Mutating a minibinder against a tetracycline repressor-like domain

The surface covered by this binder was mostly helical, with a greasy center of leucine, alanine and valine and a rim of charged side chains. It belonged to a tetracycline repressor-like C-terminal domain-containing protein from Saccharopolyspora elongata. Every structure and binding effect described here was computed, and none was measured.

Target sequence: MRSATPGAARKTKDDLAVHALAHAVRPLDLPDTSDALGDLCELAISFVLQLSESPLGRVVLGVHAESGRRAQLAEPLRDRYLKPRDAAITEAIERARQQGALHPDLAAETIRDLLFGSLVYHWLSTGEPLDRATAEALIAAARRAISP

Starting binder, 90 residues: DEDEEFSDKQYEIFVREAAKVLEAIANRPISKEEIAAAFRFARRRFDEELDKLSEEDDEDEESLEKRKEIGKDAFRLLKKLILSVFGDLQ

Computed backbone of the complex, before any changes:
Amino acid sequence: MRSATPGAARKTKDDLAVHALAHAVRPLDLPDTSDALGDLCELAISFVLQLSESPLGRVVLGVHAESGRRAQLAEPLRDRYLKPRDAAITEAIERARQQGALHPDLAAETIRDLLFGSLVYHWLSTGEPLDRATAEALIAAARRAISP
Amino acid sequence: DEDEEFSDKQYEIFVREAAKVLEAIANRPISKEEIAAAFRFARRRFDEELDKLSEEDDEDEESLEKRKEIGKDAFRLLKKLILSVFGDLQ
């Protein structure tokens, strides 16, 4: 039984392709001000805005759609794109929590999904690049939901 | 291990050459023919850089050719993914 882990060579080429794509999409730029919750909100707005306006953002969406049909793309997408961004977001949430700016009963995962999820869902649902006024309105609502 | 593992240097070369194409696509409208040509050029650049690295690292010819083949398939996959959303890029 040669290679009990199926798809090893396919995983290498898939990982290379997704890695290059993740590298080419602009990295997260975390603001570092005294207002950690404001920084987190601005991060969510600016990141999804930039992603929705970039042709590469649609390629990332396409990779995600293909990962449902081709599981070998899901792992590199998670490892090279999602995990590093999740770690940065979690760190930003922890800073806001340490400032007492977040509802104490909400998990970091919930806060992340309320902020980023609202923006991503609007983008996916409309099929149009996200505009800043809409992003600010969604984030203002989400901010009220996650504040003490 | 059983994989033809890319070293960190080899990964960086691939990422750098592929990113040049991806950034070009992101910055302006470009035809399917131009995309294909850009990836052929990136693959040639990648193979050339692997040749230089293999001389420094004394990598045998069979291992080098396997890594070139994996890189070729990765460039082909990238091109396929981009072309699958091509209408949206216009």

At the start, the binder's first helix lay along target L16, H19, A20, H23, A24 and L56. Its third helix covered target K13, D14, A17, V59 and V63. A script chose the mutations, which were all in the binder, and each design was built on and compared with the incumbent, the best design so far.

Design 1. The predicted effect of F6V, A74E and L81Y on binding was strongly unfavorable. No reliable complex emerged, so the new contacts were unknown. Binder F6 had rested on target T12 and L16, A74 on target K13 and L16, and L81 on target V63. Glutamate may have been too large and polar for the spot beside target L16, though any of the mutations could have contributed.

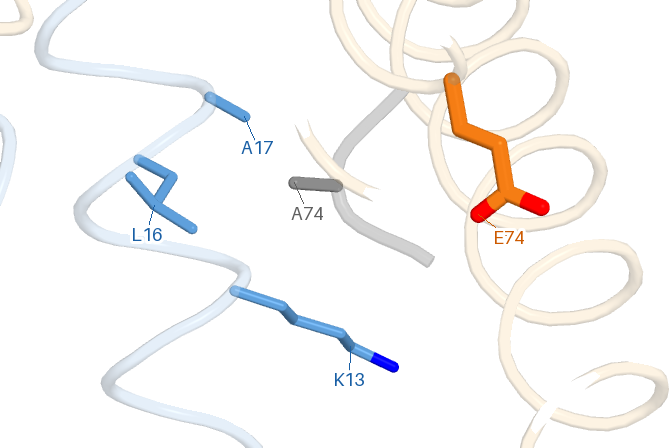
Binder A74E, overlaid on the earlier pose near target K13, L16 and A17, with the old side chain gray, the new one orange and target residues blue. Only one of the repeated predictions is pictured each time, with dashes for its possible hydrogen bonds; a bond that most other predictions lack is treated as absent in the text.

Design 2. The affinity predicted with E2Q, E4N and F14Y trailed the incumbent's by a wide margin. Binder Y14 kept phenylalanine's contact with target L16 and also reached A17 and A20, while binder I82 lost target V59. Neither loop mutation held a steady contact. Placing a hydroxyl against a nonpolar patch could have cost more than the extra packing returned.

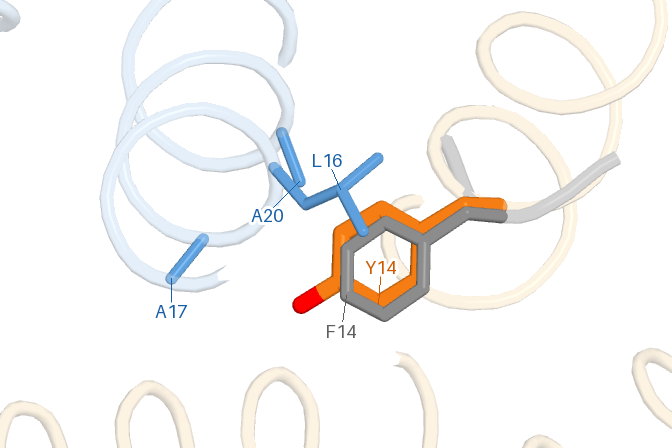
Binder F14Y with target L16, A17 and A20.

Design 3. If L22V, A74G and D88E were made, binding would probably be badly compromised. Binder V22 still met target A24 and L56 but no longer reached A20. Binder G74 only grazed target K13, L16 and A17, and position 88 stayed out of contact. The smaller side chains plausibly left gaps, and glycine also tends to destabilize helices.

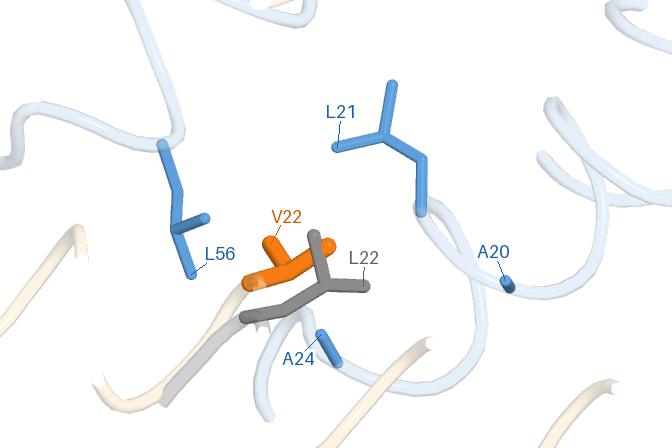
Binder L22V with target A20, L21, A24 and L56.

Design 4. Carrying E4F, F14I and D88W, the binder formed a far weaker predicted interaction than the incumbent. Its placement on the target became uncertain. Of the original residues, only binder F14 had packed firmly, against target L16. Branched isoleucine may have been a poor substitute for that flat ring, although the new aromatics elsewhere could have mattered too.

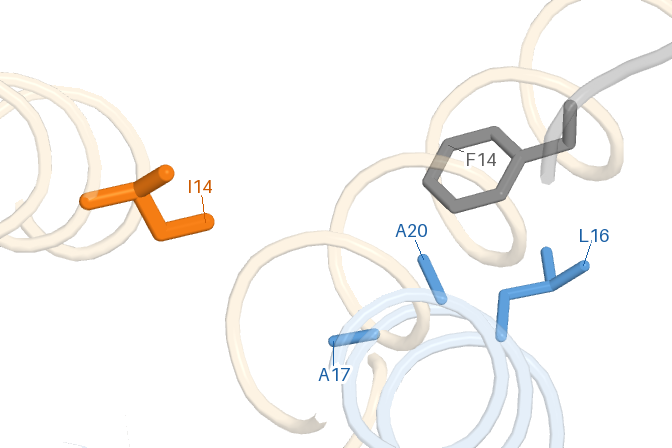
Binder F14I, overlaid on the earlier pose near target L16, A17 and A20.

Design 5. For L22F, L77T and L78R, the computed effect on binding was severely unfavorable, and no dependable pose was found. Binder L22 had covered target A20, A24 and L56, L77 had met target D14 and A17, and L78 had also sat on A17. An alanine offers nothing to balance arginine's charge, which made L78R a reasonable suspect.

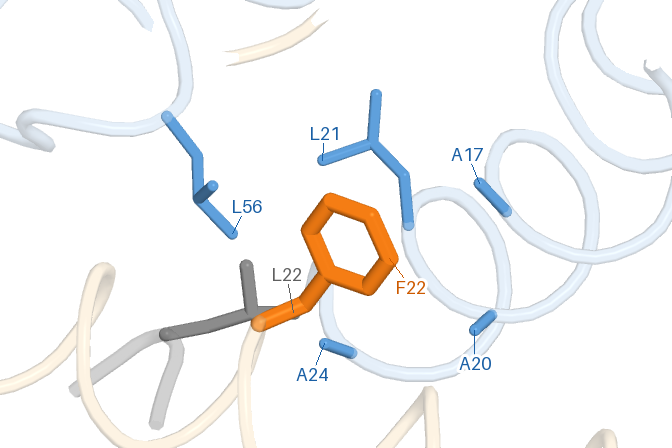
Binder L22F with target A17, A20, L21, A24 and L56.

Design 6. With L77I, L81Y and V85E, predicted affinity fell far short of the incumbent's. The model could not settle on a complex. All the mutations lay along the binder's third helix, where the original residues had packed against target D14, A17, V63 and V59. Glutamate at binder position 85 would have faced the hydrophobic V59, a likely mismatch.

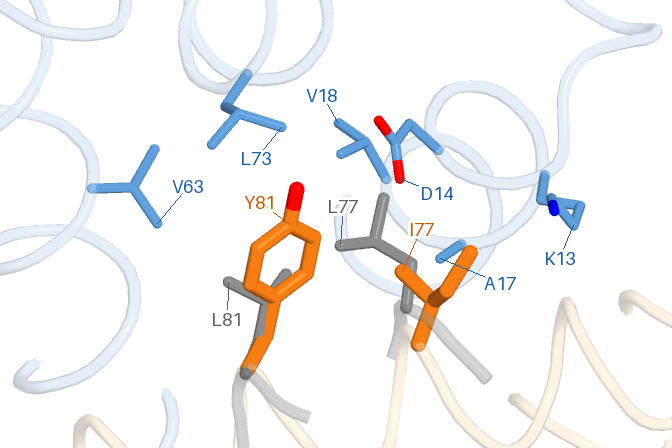
Binder L77I and L81Y with target K13, D14, A17, V18, V63 and L73.

Design 7. If E4N, E23R and S84K were made, binding would probably be improved. Binder E23 and S84 had made no lasting contact. Now binder R23 hydrogen-bonded to target H23, including its backbone, and packed on A24, while binder K84 formed a salt bridge with target E66, albeit near the positive R69. Binder N4 merely brushed target K11, and binder K80 no longer sat close to the like-charged target R70. The new polar pairings at the rim offered a likely explanation, though neither was tested alone. This design became the incumbent, carrying all three mutations forward.

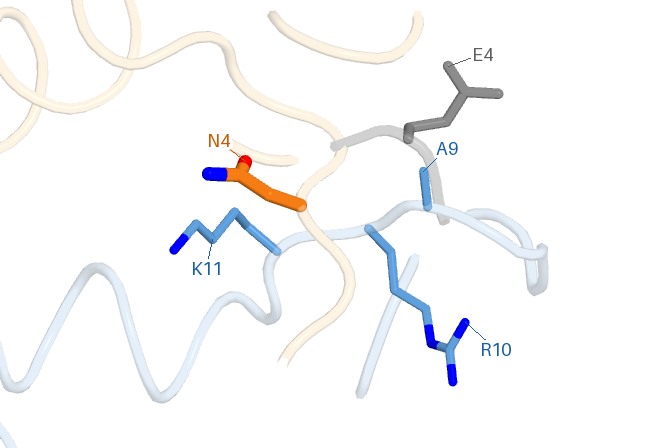
Binder E4N near target A9, R10 and K11, with the old binder overlaid on the new pose.

Design 8. Carrying E2D, N4G and I82Q, the binder was predicted to hold the target far more weakly than the incumbent. Binder I82 had packed on target V59, whereas Q82 only skimmed P55 and V59. The binder shifted, losing hydrogen bonds from its Y11 to the target D15 backbone and from its R23 to target H23. The mutated loop residues had little contact before or after, so a polar amide in the greasy center seemed the likelier cause.

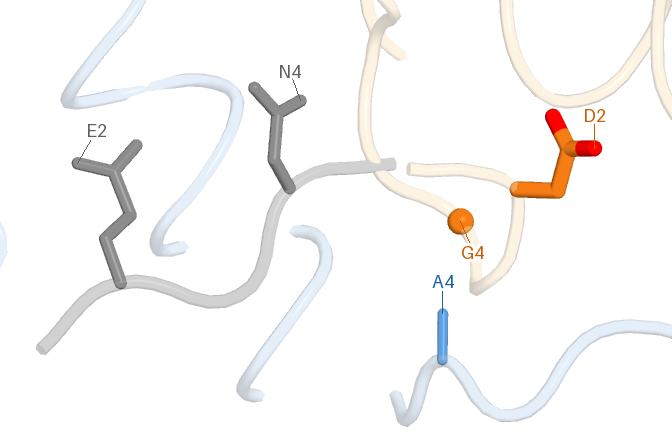
Binder N4G and E2D near target A4, with the old binder overlaid on the new pose.

Design 9. The modelled effect of E2N, L78I and L81E on binding was heavily unfavorable, leaving no trustworthy pose. In the incumbent, binder L78 lay on target A17, and binder L81 nestled among target V63, E66 and L73. Glutamate at 81 would have put a negative charge beside both hydrophobic residues and the acidic E66, which may explain the loss.

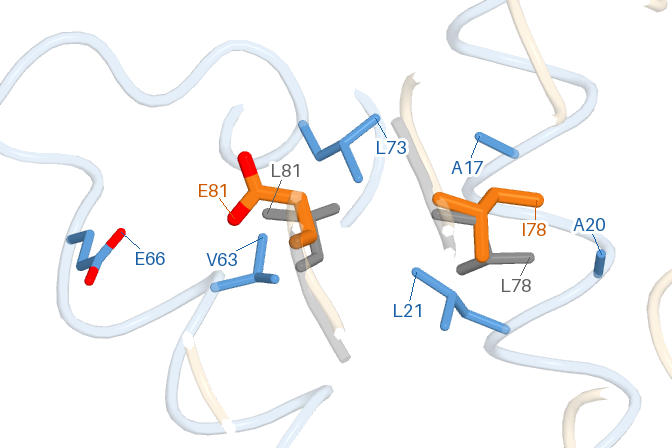
Binder L81E and L78I with target A17, A20, L21, V63, E66 and L73.

Design 10. The affinity computed for E5W, L81M and I82L roughly equaled that of the incumbent, which stayed in place. Binder M81 kept target V63, trading E66 and L73 for V59. Binder L82 touched target L56 and V59 only lightly, and W5 found no steady partner. This patch apparently tolerated some reshaping when the side chains remained aliphatic and similar in size.

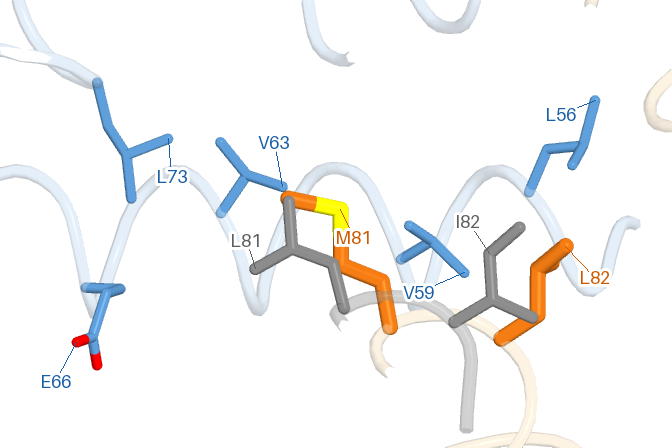
Binder L81M and I82L with target L56, V59, V63, E66 and L73.

Design 11. If E5I, R23E and F86L were made, binding would be expected to suffer greatly. No credible complex was obtained. Binder E5 had only grazed the target, and F86 had packed on target P55 and V59. Returning binder position 23 to glutamate removed the arginine that donated hydrogen bonds to target H23. The starting design had docked with glutamate there, however, so that reversal was at best a partial explanation.

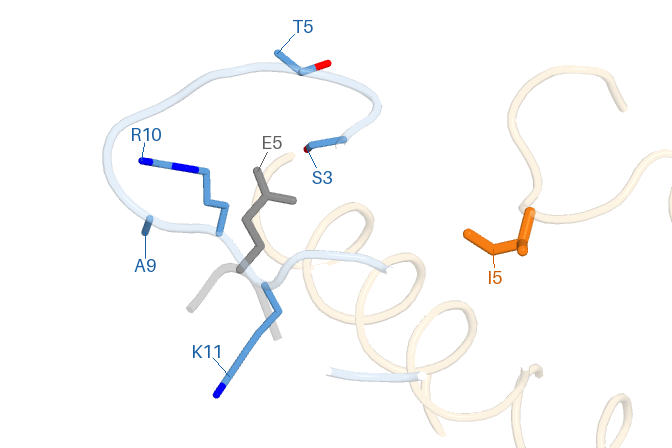
Binder E5I, overlaid on the earlier pose near target S3, T5, A9, R10 and K11.

Design 12. Carrying L81Y, I82V and K84Y, the binder made a weaker predicted interaction than the incumbent. Binder Y81 kept target V63 and E66 but lost L73, and the shorter V82 scarcely reached target V59. Binder Y84 had no stable contact, so the salt bridge to target E66 was gone. Thinner packing and the missing charge pair could both have contributed.

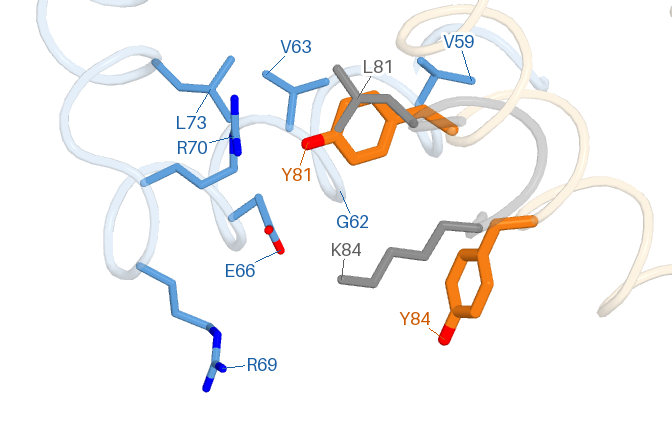
Binder L81Y and K84Y with target V59, G62, V63, E66, R69, R70 and L73.

Design 13. For F14I, E69F and A74Q, the predicted effect on binding was sharply unfavorable, with no convincing pose. Binder E69 had not engaged the target, but F14 and A74 had both packed on target L16. Together with the earlier glutamate and glycine variants, this suggested that position 74 suited alanine's small methyl group, although F14I clouded the comparison.

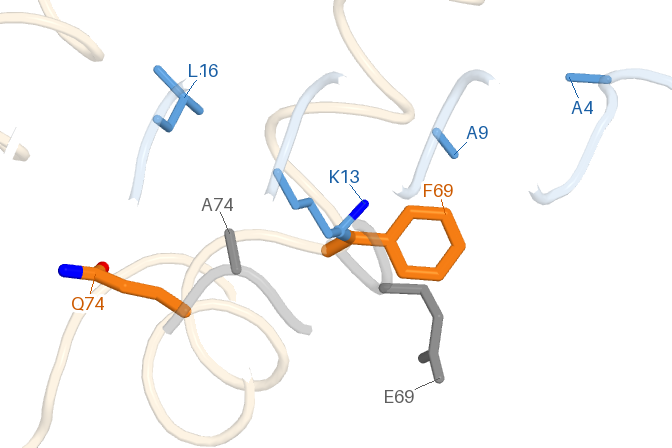
Binder A74Q and E69F with target A4, A9, K13 and L16.

Design 14. The affinity expected from A19R, I70R and L78Y lagged far behind the incumbent's, and the docking was unresolved. Binder A19 had lightly touched target A20, H23 and A24, I70 had grazed target K11, K13 and L16, and L78 had packed on target A17. The larger side chains may have crowded the interface, and arginine at 70 risked repelling the target's lysines.

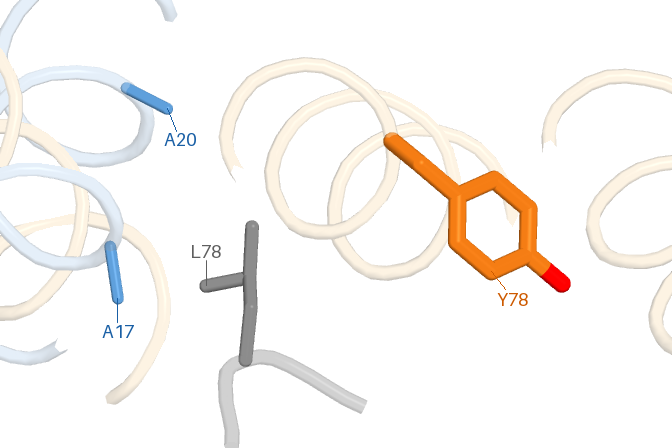
Binder L78Y, overlaid on the earlier pose near target A17 and A20.

Design 15. If D3E, E5L and L22F were made, binding would probably be much worse. Binder F22 met the same target residues as the leucine had: A20, L21, A24 and L56. The loop mutations made little contact, but neighboring binder R23 lost a hydrogen bond to target H23. The ring may have disturbed the local fit, though the contacts did not explain so large a drop.

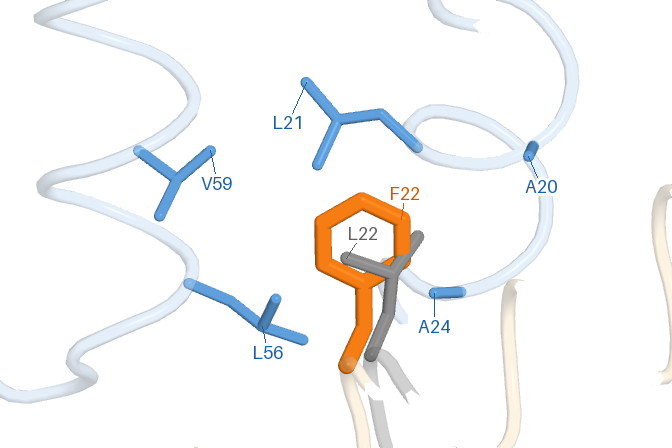
Binder L22F with target A20, L21, A24, L56 and V59.

Design 16. Carrying E69R, L78F and K84Y, the binder had a much weaker modelled interaction than the incumbent and no well-defined pose. Binder E69 had been out of contact, K84 had paired with target E66, and L78 had covered target A17. Arginine, isoleucine, tyrosine and now phenylalanine at 78 had all appeared in poorly docked designs. That hinted at a need for leucine's particular shape, though each came with other mutations.

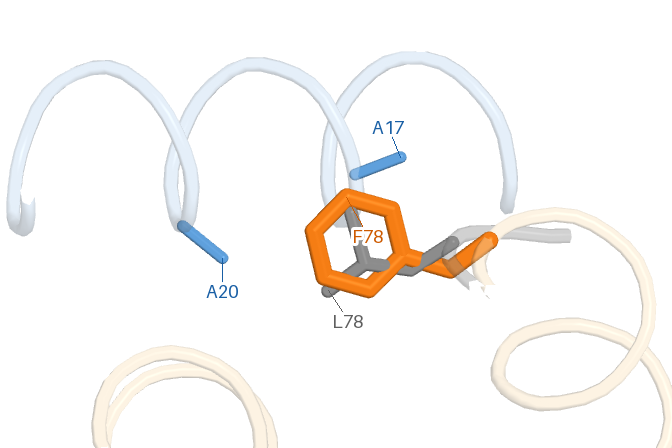
Binder L78F with target A17 and A20.

Design 17. The predicted effect of Y11A, I70L and V85A on binding was favorable. Binder Y11 had hydrogen-bonded to target D15 and packed on K11, D15, L16 and H19, but the alanine kept only K11. Binder L70 had no steady contact, and A85 retained target V59 while releasing R58. Elsewhere, binder V15 gained packing on target A20, and binder K84 on target E66. Trimming side chains may have let the helices sit more snugly, but no single mutation could be credited. This design became the incumbent, keeping all three.

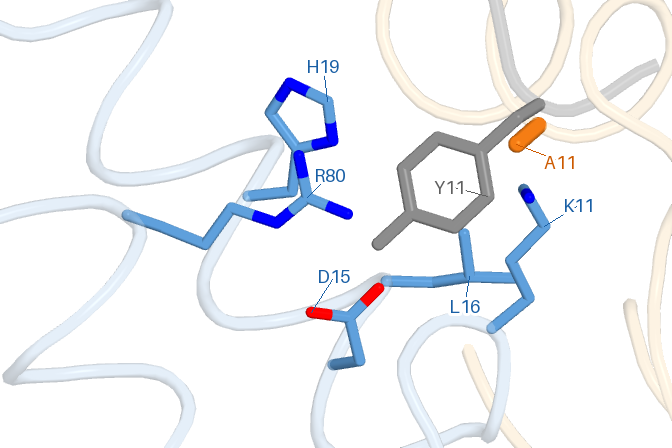
Binder Y11A with target K11, D15, L16, H19 and R80.

Design 18. With E2D, D57N and F86L, computed affinity was about level with the incumbent's, and the mutations were not kept. Binder positions 2 and 57 stayed out of contact, while L86 covered target P55 and V59 as phenylalanine had. Binder A19 gained target H23, and binder I25 gained target P55. Leucine seemed adequate at 86, making F86L an unlikely sole cause of design 11's result.

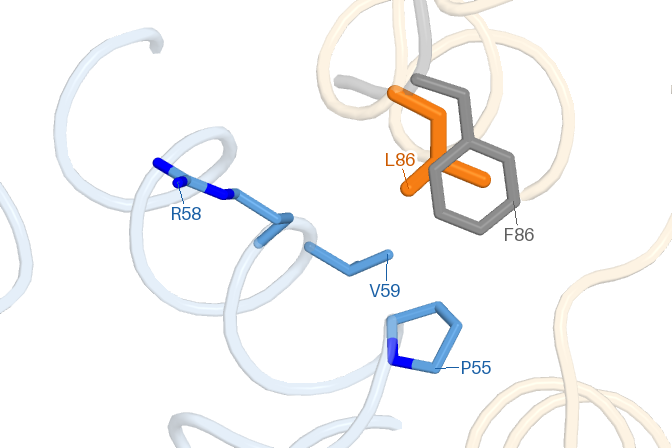
Binder F86L with target P55, R58 and V59.

The best design overall was design 17, which carried E4N, Y11A, E23R, I70L, S84K and V85A. Its complex was modelled with confidence, and its predicted binding was far better than the starting binder's.

Final binder: DEDNEFSDKQAEIFVREAAKVLRAIANRPISKEEIAAAFRFARRRFDEELDKLSEEDDEDEESLEKRKELGKDAFRLLKKLILKAFGDLQ

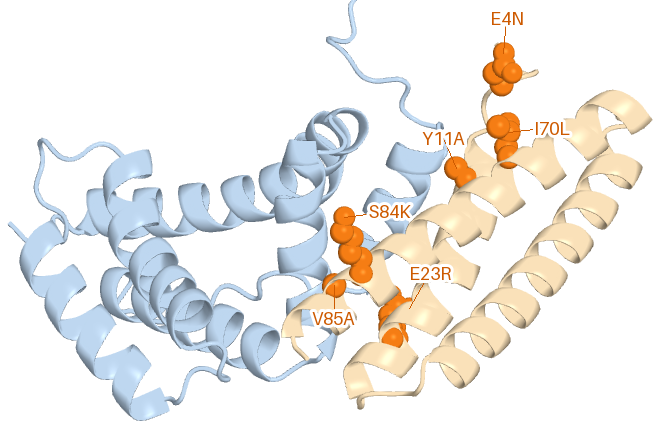
The whole final complex, with the target pale blue, the binder pale orange and side chains that differ from the start shown as orange spheres.

What this target wanted, according to the predictions, was a closely fitted hydrophobic center. They favored binder F14 and a small A74 against target L16, binder V15 by target H19, A20 and H23, and leucines at binder 77 and 78 over target A17. Binder L22 suited the patch formed by target A20, L21, A24 and L56 better than valine or phenylalanine appeared to. Around target V59 and V63, nonpolar side chains were preferred, with some latitude: leucine or methionine at binder 81, isoleucine or leucine at 82, alanine at 85, and phenylalanine or leucine at 86.

At the rim, the predictions favored a long hydrogen-bond donor at binder 23 for target H23 and a positive charge at binder 84 for target E66. Tyrosine at binder 11 was dispensable despite its hydrogen bonds. They argued against charged or polar groups in the center, aromatics at binder 22, 78 or 81, and smaller side chains at 22, 74 or 82. Because mutations always came in groups, each of these preferences remained an inference.